The target is nuclear transport factor 2 from Bos taurus.

Target sequence: MGDKPIWEQIGSSFIQHYYQLFDNDRTQLGAIYIDASCLTWEGQQFQGKAAIVEKLSSLPFQKIQHSITAQDHQPTPDSCIISMVVGQLKADEDPIMGFHQMFLLKNINDAWVCTNDMFRLALHNFG

Starting antibody Fv, numbered sequentially along each chain: VH: EVQLVESGAEVKKPGSSVKVSCKASGYTSGVYILHWVRQAPGQGLEWMGGILNIIDTTYYAQKFQGRVTITADESTSTAYMELSSLRSEDTAVYYCARRVLFAAKASFVWGQGTTVTVSS VL: QSALTQPASVSGSLGQSVTISCTGTSSYSVSYGPVSWYQQHPGKAPNLMIYESNRPSGVSNRFSGSKSGNTASLTISGLQAEDEADYYCSSSDLSLRWVFGGGTKLTVL

Folding the sequences together gives this model.
């Protein structure tokens, strides 16, 4: 809506774009990362666009669908955007699993890139 | 690698409206904002508004709020700008310009411009 | 009105350097977003020359951009006849809204 803050509009557009691309052809995700980007995937770190795309492309499934339950977006003092996602995913014929993911978006050269990306399956140790 | 092709020149009477199209060809996927910018004869560039394709949200310059409508048709890769209640001072070249929103490499492309002449 | 102020015209001789300024207003600072510089020859669409301090592929290294405080500058060294054109600075609000300066006509003497 035109009433939403700009960081929510950019953040939600990024989330929609990210999972559409991930679910349809995750090899195309390299366009949103840079050499300075870092992915933490279930506690393992991957540094730079090439390593991140290689990790995402090698994930052991053929089909995946993400369903976003909620997302939150905040501007940072240095004009970045934090986007946090809570949802569920279904990979191949596996049981549906919950997940959390957080992105840091930075405007570089009048376009937004993801510089930090942290993904976790929703493990409910306290629940 | 993306090219923007605008519709042809138009001659309009005061009080009518005009709708200019902007068709993208080449690699067209991704998230972008498509801007409309005009330039009256001998004058500078003036931003009118834009549309962010993935959330179908429009942004308008205050001067044009209420007279301009920007839309897009993703199935044909075509955006439209409609300006109503035309006056002689709306005589201008109308450009579309496209910017990729989420990319490590910036991409920015202009259409060739559409001349709109408003005269009695 | 324009949120960015440019001189209406500047001139320089062949082989010399010129600088075109782009100053924000009290309501819009050029420090809030990236500043771009466009060159426009008569009858043609604008062409991106500088994006902040970066040159796109194909743009001569005679063109450079800088920014200090609330003023951005385009410097063109080694002036050539084809540099005679209109030059616009622009800035965007988080890549969504766009503003232009009023333009500067460069005359090569």

Every structure and effect on binding here is a structure prediction model's presumably reasonable guess, not a measurement.

## Variant 1

We begin with asparagine in place of heavy Leu101, methionine in place of heavy Ala104 and tyrosine in place of light Asp93. In CDR-H3, Leu101 lies against target Trp112, their backbones hydrogen-bonded, and Ala104 pairs backbones with target Ala31. Asp93 has no steady contact.

The variant comes out far behind the starting design in the prediction, with no reliable placement on the target. Putting a polar group beside the tryptophan may contribute.

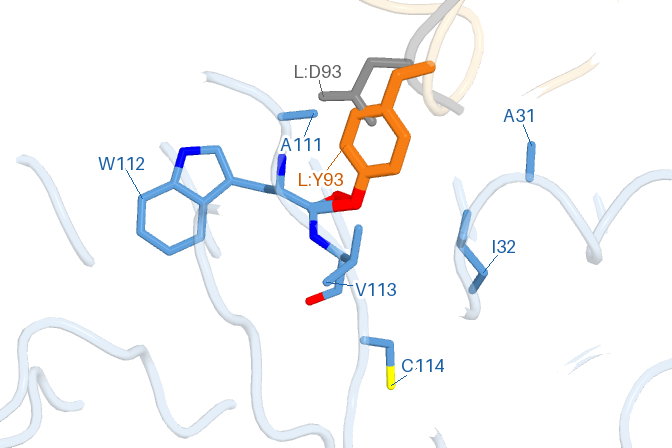
Tyrosine (orange) in place of light Asp93 (gray, overlaid from the old binder), with target residues including Ala31 and Trp112 in blue. These views use one predicted model apiece and draw its polar contacts as dashes; the text counts only contacts that most of the models share.

## Variant 2

Next come tyrosines in place of heavy Ser29 and Ala106, and phenylalanine in place of light Pro34. Ser29 has no regular partner, Ala106 grazes target Asn109, and Pro34 rests on target Asp110.

This is predicted to improve binding, and all three mutations enter the running best. Heavy Tyr106 meets target Asn109, and light Phe34 covers both Asn109 and Asp110, while heavy Tyr29 stays free. The rings probably enclose this target loop better, offsetting the hydrogen bonds that light Tyr51 loses to its backbone.

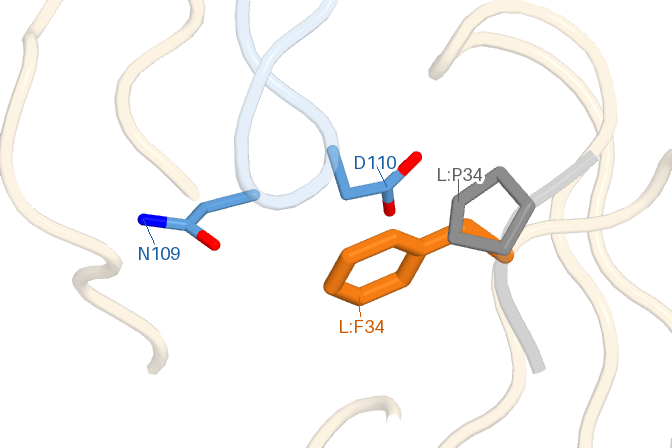
Phenylalanine in place of light Pro34, with target Asn109 and Asp110.

## Variant 3

Now take phenylalanine in place of heavy Ile54, leucine in place of heavy Ile55 and valine in place of heavy Phe102. The CDR-H2 isoleucines line a target helix at Gln9, Ser13, Gln16 and His17. Phe102 touches target Ser13, Phe14, His17 and Trp112.

Predicted affinity is far lower, and no convincing complex forms. Valine is plausibly too short to bridge helix and strand as the ring does.

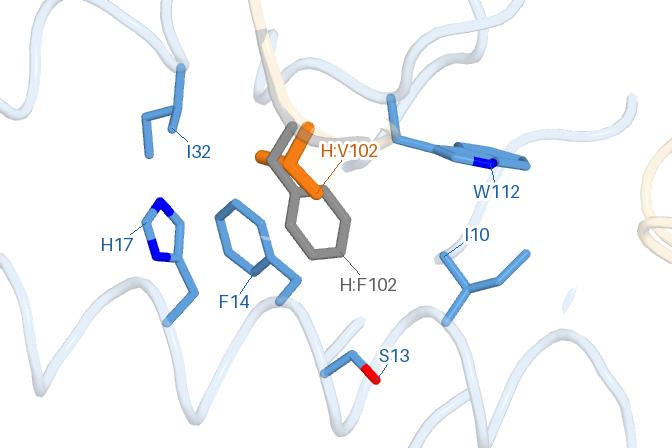
Valine in place of heavy Phe102, with target Ser13, Phe14, His17 and Trp112.

## Variant 4

Here we have histidine in place of heavy Phe102, asparagine in place of light Phe34 and lysine in place of light Ser92. Phe102 spans helix and strand, Phe34 covers the target loop, and Ser92 hydrogen-bonds to target Asp110.

By the model, this variant is much less likely to bind. Its position is uncertain, but making two hydrophobic contact residues polar could be costly.

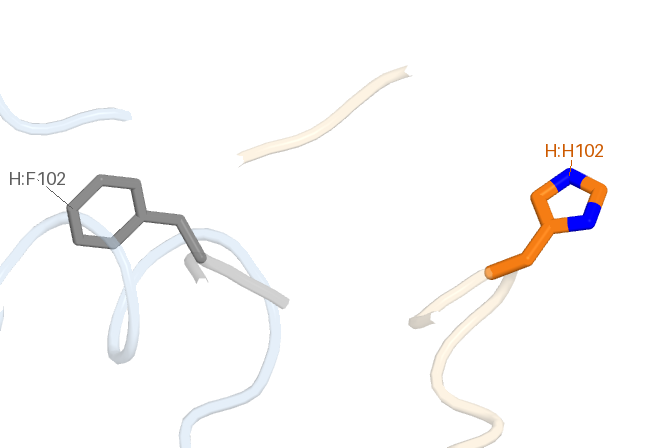
Histidine in place of heavy Phe102, with the old binder overlaid.

## Variant 5

The light chain receives glutamine in place of Tyr51, isoleucine in place of Leu94 and valine in place of Ser95. Framework Tyr51 brushes target Asn109. In CDR-L3, Leu94 contacts target Ile6 and Trp112, and Ser95 hydrogen-bonds to target Asn107 and Asp110.

The mutations are predicted to impair binding severely, leaving no dependable pose. Two adjacent side chains that branch near the backbone may crowd CDR-L3.

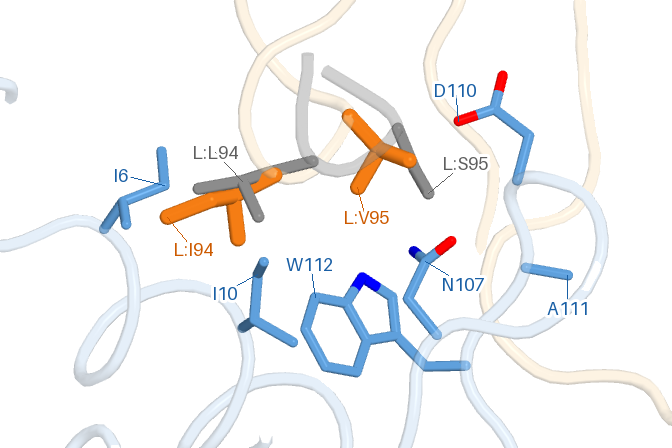
Isoleucine and valine in place of light Leu94 and Ser95, with target Ile6, Asp110 and Trp112.

## Variant 6

On the heavy chain, consider lysine in place of Gly30, histidine in place of Leu52 and asparagine in place of Ile55. The first two skim target His17 and Ser13 respectively, while Ile55 sits on target Gln9 and Ser13.

This falls far behind in the prediction, and the model cannot settle on a complex. Perhaps this face of the helix prefers nonpolar neighbours.

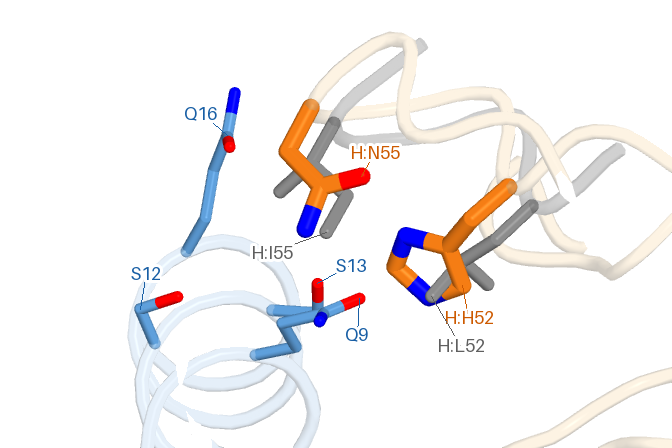
Asparagine and histidine in place of heavy Ile55 and Leu52, with target Gln9, Ser13 and Gln16.

## Variant 7

Within CDR-H3 we get tryptophan in place of heavy Arg99, isoleucine in place of heavy Val100 and valine in place of heavy Tyr106. Arg99 forms a salt bridge with target Asp110, Val100 just reaches target Ala111, and Tyr106 leans on target Asn109.

The variant is predicted to bind far more weakly, with no trustworthy pose. A rigid indole may fit poorly beside the target loop, and valine offers it less surface than tyrosine.

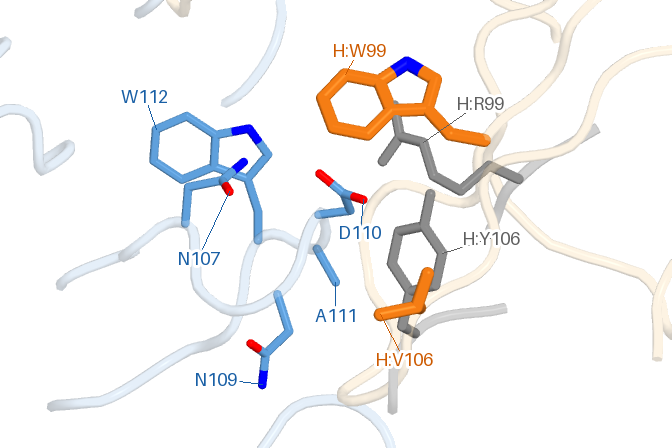
Tryptophan and valine in place of heavy Arg99 and Tyr106, with target Asn109 and Asp110.

## Variant 8

This one has leucines in place of heavy Ile55 and Val100, and proline in place of light Phe34. On the target, Ile55 contacts Gln9 and Ser13, Val100 grazes Ala111, and Phe34 covers Asn109 and Asp110.

Predicted affinity is lower. The leucines keep the old contacts, but light Pro34 reaches only Asp110, and heavy Tyr106 also lets go of Asn109. That lost packing seems to outweigh gains elsewhere, including a hydrogen bond from heavy Tyr29 to target Gln20.

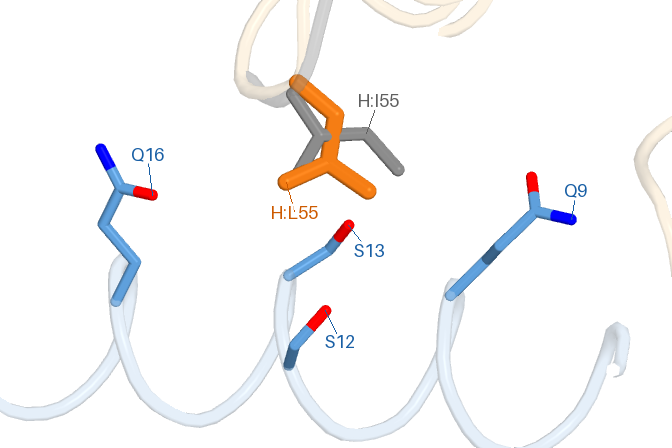
Leucine in place of heavy Ile55, with target Gln9, Ser13 and Gln16.

## Variant 9

What about glycines in place of heavy Arg99, heavy Ala103 and light Ser95, plus aspartate in place of light Leu94? Arg99 and Ser95 both bond to target Asp110, Ala103 skims the strand around target Trp112, and Leu94 contacts target Ile6 and Trp112.

The variant comes out about level in the prediction and is not carried forward. The salt bridge disappears, but heavy Gly103 pairs backbones with Trp112, light Gly95 bonds to Asp110 through its backbone, and light Asp94 keeps leucine's contacts and adds target Ile10. Backbone bonds may compensate for the missing side chains.

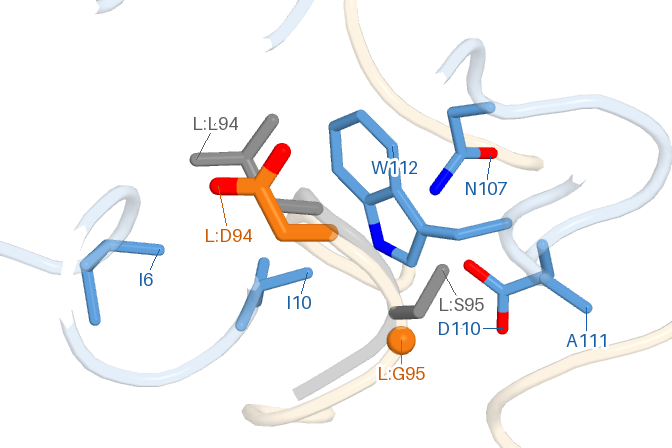
Aspartate and glycine in place of light Leu94 and Ser95, with target Ile6, Asp110 and Trp112.

## Variant 10

We move to histidine in place of heavy Thr57, methionine in place of heavy Leu101 and isoleucine in place of light Ser95. Thr57 brushes target Gln9, Leu101 holds target Trp112, and Ser95 bonds to target Asn107 and Asp110.

This is far less likely to bind, by the model. Heavy His57 gains hydrogen bonds to target Gly2 and Gln9, and heavy Met101 keeps Trp112, yet light Ile95 has no steady contact and light Leu96 loses target Ile10. The likeliest problem is bulk at light 95.

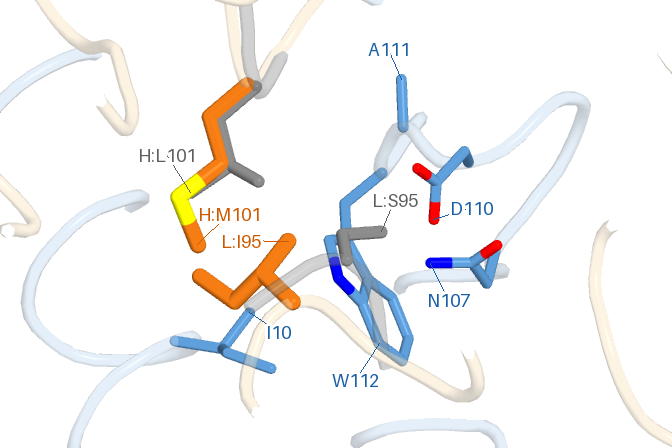
Methionine in place of heavy Leu101 and isoleucine in place of light Ser95, with target Ile10, Asp110 and Trp112.

## Variant 11

Now we have glutamate in place of heavy Ala104, isoleucine in place of light Val30 and glycine in place of light Ser95. Ala104 pairs backbones with target Ala31, Val30 has no steady partner, and Ser95 bonds to target Asn107 and Asp110.

The variant is predicted to bind more tightly and becomes the running best. Heavy Glu104 lies against target Ile34, forms a salt bridge with target Lys49 and makes a backbone hydrogen bond to target Asn109. Light Gly95 holds Asp110 through its backbone, and light Ile30 stays free. Glutamate's reach is an attractive explanation, though it is not tested alone.

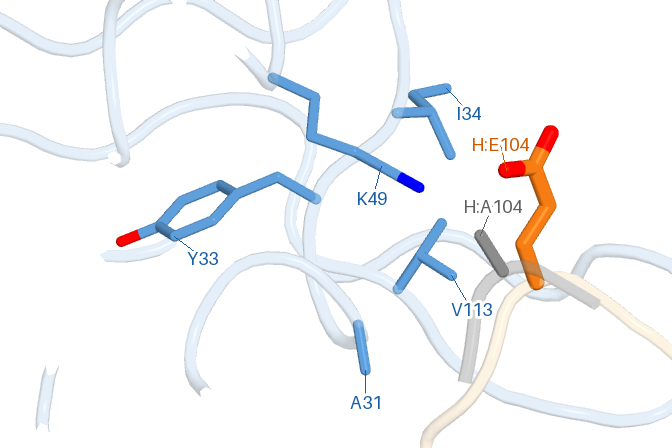
Glutamate in place of heavy Ala104, with target Ala31, Ile34 and Lys49.

## Variant 12

Take leucine in place of heavy Ile55, glutamine in place of heavy Arg99, glycine in place of heavy Ala103 and aspartate in place of light Leu94. Ile55 rests on the target helix, Arg99 pairs with target Asp110, and Ala103 and Leu94 make backbone bonds to target Trp112.

Predicted affinity is much lower, with no clear placement. Three of these mutations have already appeared in well-defined complexes, as has loss of the arginine, so the contacts do not explain this result.

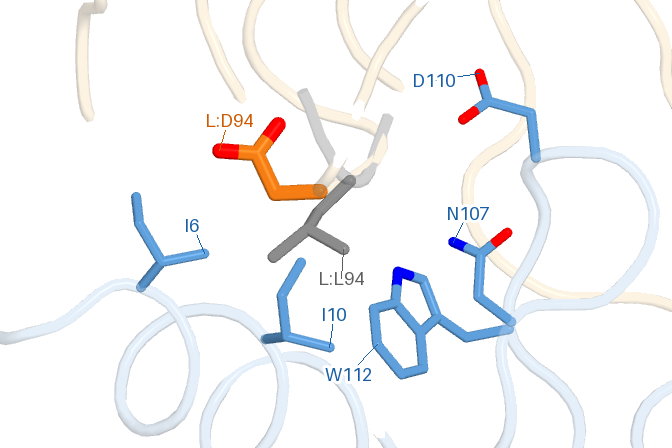
Aspartate in place of light Leu94, with target Ile6, Ile10 and Trp112.

## Variant 13

Glycine in place of heavy Ala103 now joins three light mutations: tyrosine in place of Phe34, serine in place of Asp93 and asparagine in place of Leu94. Ala103 and Leu94 bond to target Trp112, Phe34 covers the target loop, and Asp93 grazes target Ile6.

It comes out slightly behind in the prediction. Light Tyr34 adds a hydrogen bond to the backbone of target Asn107, and both Trp112 bonds survive. However, heavy Ile55 loses target Gln9, heavy Phe102 loses target His17, and light Gly95 loses its bond to target Asp110, which may just tip the balance.

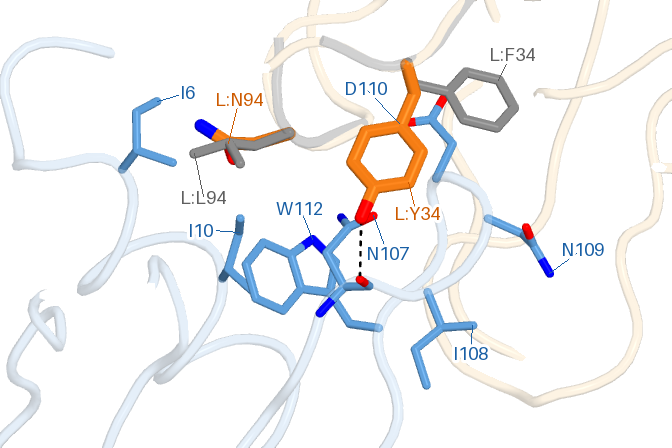
Asparagine and tyrosine in place of light Leu94 and Phe34, with target Ile6, Asn107 and Trp112.

## Variant 14

Next are aspartate in place of heavy Ile54, methionine in place of heavy Phe102 and lysine in place of light Gly95. Ile54 and Phe102 share target Ser13 and His17, while Gly95 bonds to target Asp110.

The set is predicted to impair binding greatly, and the pose is unresolved. Methionine lacks the flat ring, and the new charges may be hard to bury.

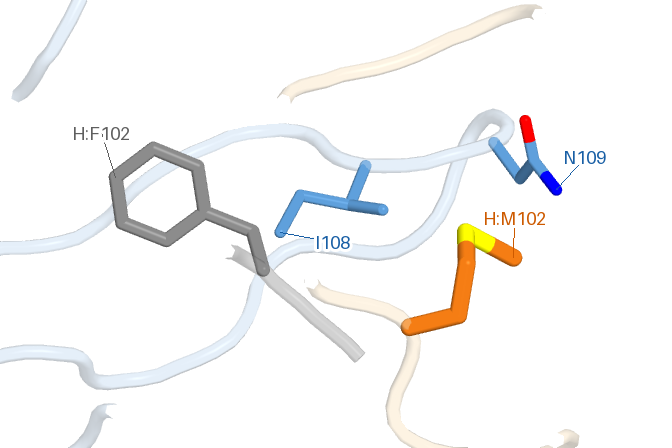
Methionine in place of heavy Phe102, old binder overlaid, with target Ile108 and Asn109.

## Variant 15

Consider serine in place of heavy Phe102, methionine in place of light Asp93 and asparagine in place of light Gly95. Phe102 nestles among target Ile10, Ser13, Phe14, His17 and Trp112. Asp93 brushes target Ile6, and Gly95 holds target Asp110.

The model finds this much less likely to bind and offers no firm pose. Every replacement of heavy Phe102 has fared badly, suggesting that its ring matters, although other mutations always accompany it.

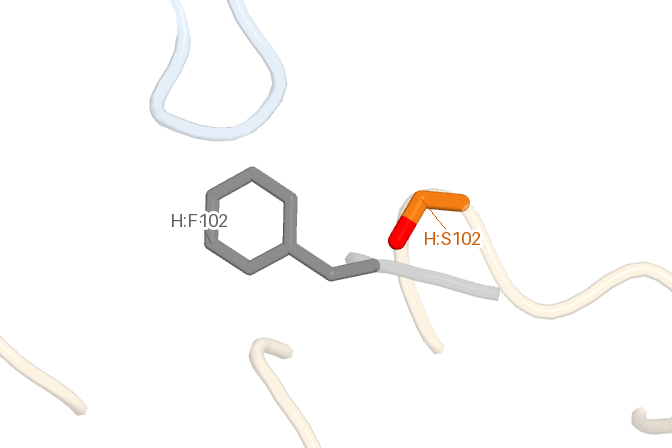
Serine in place of heavy Phe102, with the old binder overlaid.

## Variant 16

Here are leucine in place of heavy Ile54, isoleucine in place of heavy Arg99 and phenylalanine in place of light Asp93. Ile54 covers target Ser13, Gln16 and His17, Arg99 pairs with target Asp110, and Asp93 skims target Ile6.

This variant is predicted to bind much more weakly, without a credible complex. A hydrophobic side chain at heavy 99 might shield Asp110 from water while offering no hydrogen bond.

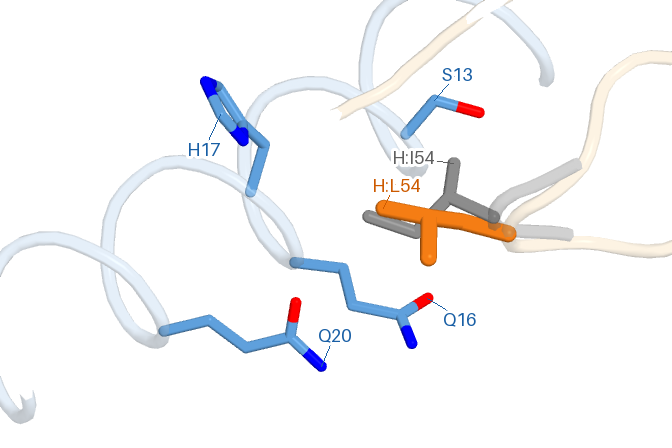
Leucine in place of heavy Ile54, with target Ser13, Gln16 and His17.

## Variant 17

Now come glutamine in place of heavy Arg99, glycine in place of heavy Ala103, isoleucine in place of heavy Phe108 and methionine in place of light Trp98. Arg99 pairs with target Asp110 and Ala103 with the backbone of target Trp112. Neither aromatic residue steadily touches the target.

The variant comes out ahead in the prediction and becomes the running best. Heavy Gln99 hydrogen-bonds to both backbone and side chain of Asp110, heavy Gly103 keeps its bond, and heavy Phe102 loses target Ile10. These contacts do not explain the gain. Since Gln99 and Gly103 also appear in variant 12, context presumably matters, perhaps through packing beneath the loops.

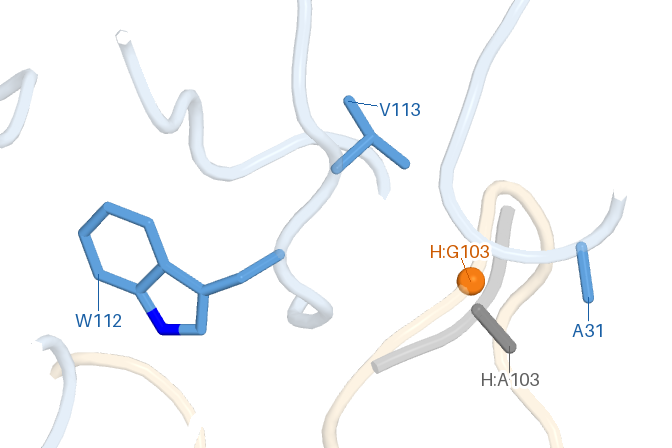
Glycine in place of heavy Ala103, with target Ala31, Trp112 and Val113.

## Variant 18

Leucine in place of heavy Ile54 accompanies three light mutations: asparagine in place of Tyr51, tyrosine in place of Ser92 and asparagine in place of Gly95. Ile54 lines the target helix, Tyr51 rests on target Asn109, and Ser92 and Gly95 bond to target Asp110.

Predicted affinity is far lower, and the model cannot place the antibody reliably. The larger residues at light 92 and 95 may leave Asp110 too little room.

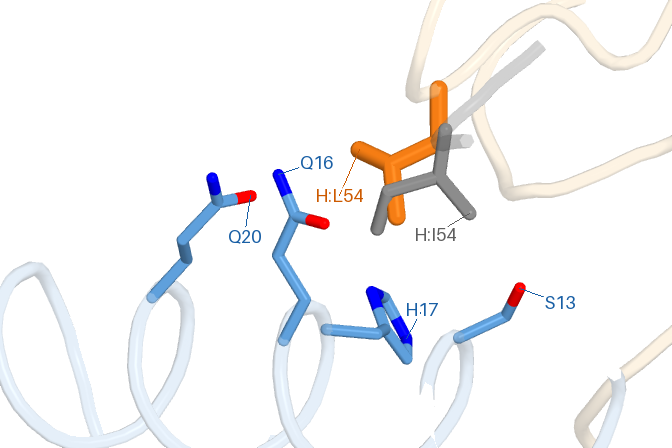
Leucine in place of heavy Ile54, with target Ser13, Gln16, His17 and Gln20.

## What the target wants

The overall best is variant 17, which also carries the mutations of variants 2 and 11 and comes out far ahead of the start in the prediction.

Its sequence: VH: EVQLVESGAEVKKPGSSVKVSCKASGYTYGVYILHWVRQAPGQGLEWMGGILNIIDTTYYAQKFQGRVTITADESTSTAYMELSSLRSEDTAVYYCARQVLFGEKYSIVWGQGTTVTVSS VL: QSALTQPASVSGSLGQSVTISCTGTSSYSISYGFVSWYQQHPGKAPNLMIYESNRPSGVSNRFSGSKSGNTASLTISGLQAEDEADYYCSSSDLGLRMVFGGGTKLTVL

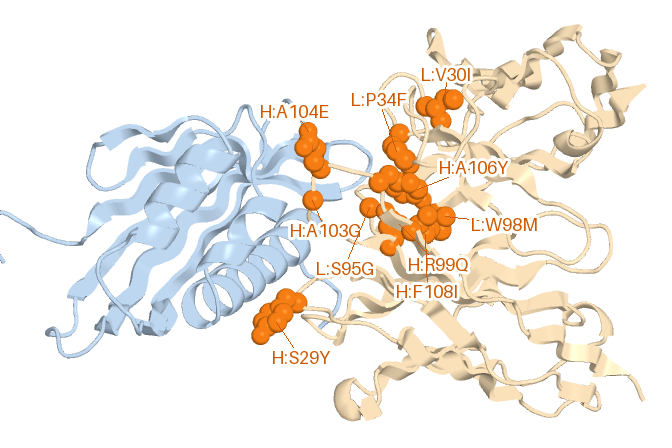
The whole final complex, target pale blue and binder pale orange, with side chains that differ from the start as orange spheres.

Along the target helix, the predictions favor hydrophobic cover: isoleucines at heavy 54 and 55, leucine at light 96, and phenylalanine at heavy 102 reaching across to target Trp112. On the strand, they favor backbone hydrogen bonds to Trp112 from heavy 101, a small residue at heavy 103, and light 94. Glutamate suits heavy 104, where it meets target Ile34, although its salt bridge is absent from the final model.

Around target Asn109 and Asp110, they favor aromatic rings at heavy 106 and light 34, a hydrogen-bond donor at heavy 99 that need not be charged, serine at light 92, and glycine or serine at light 95.

Because the mutations come in groups, each warning is an inference. The predictions argue against replacing heavy Phe102 or Ile54, putting large hydrophobic residues at heavy 99, removing the rings around the target loop, and putting anything larger than serine at light 92 or 95.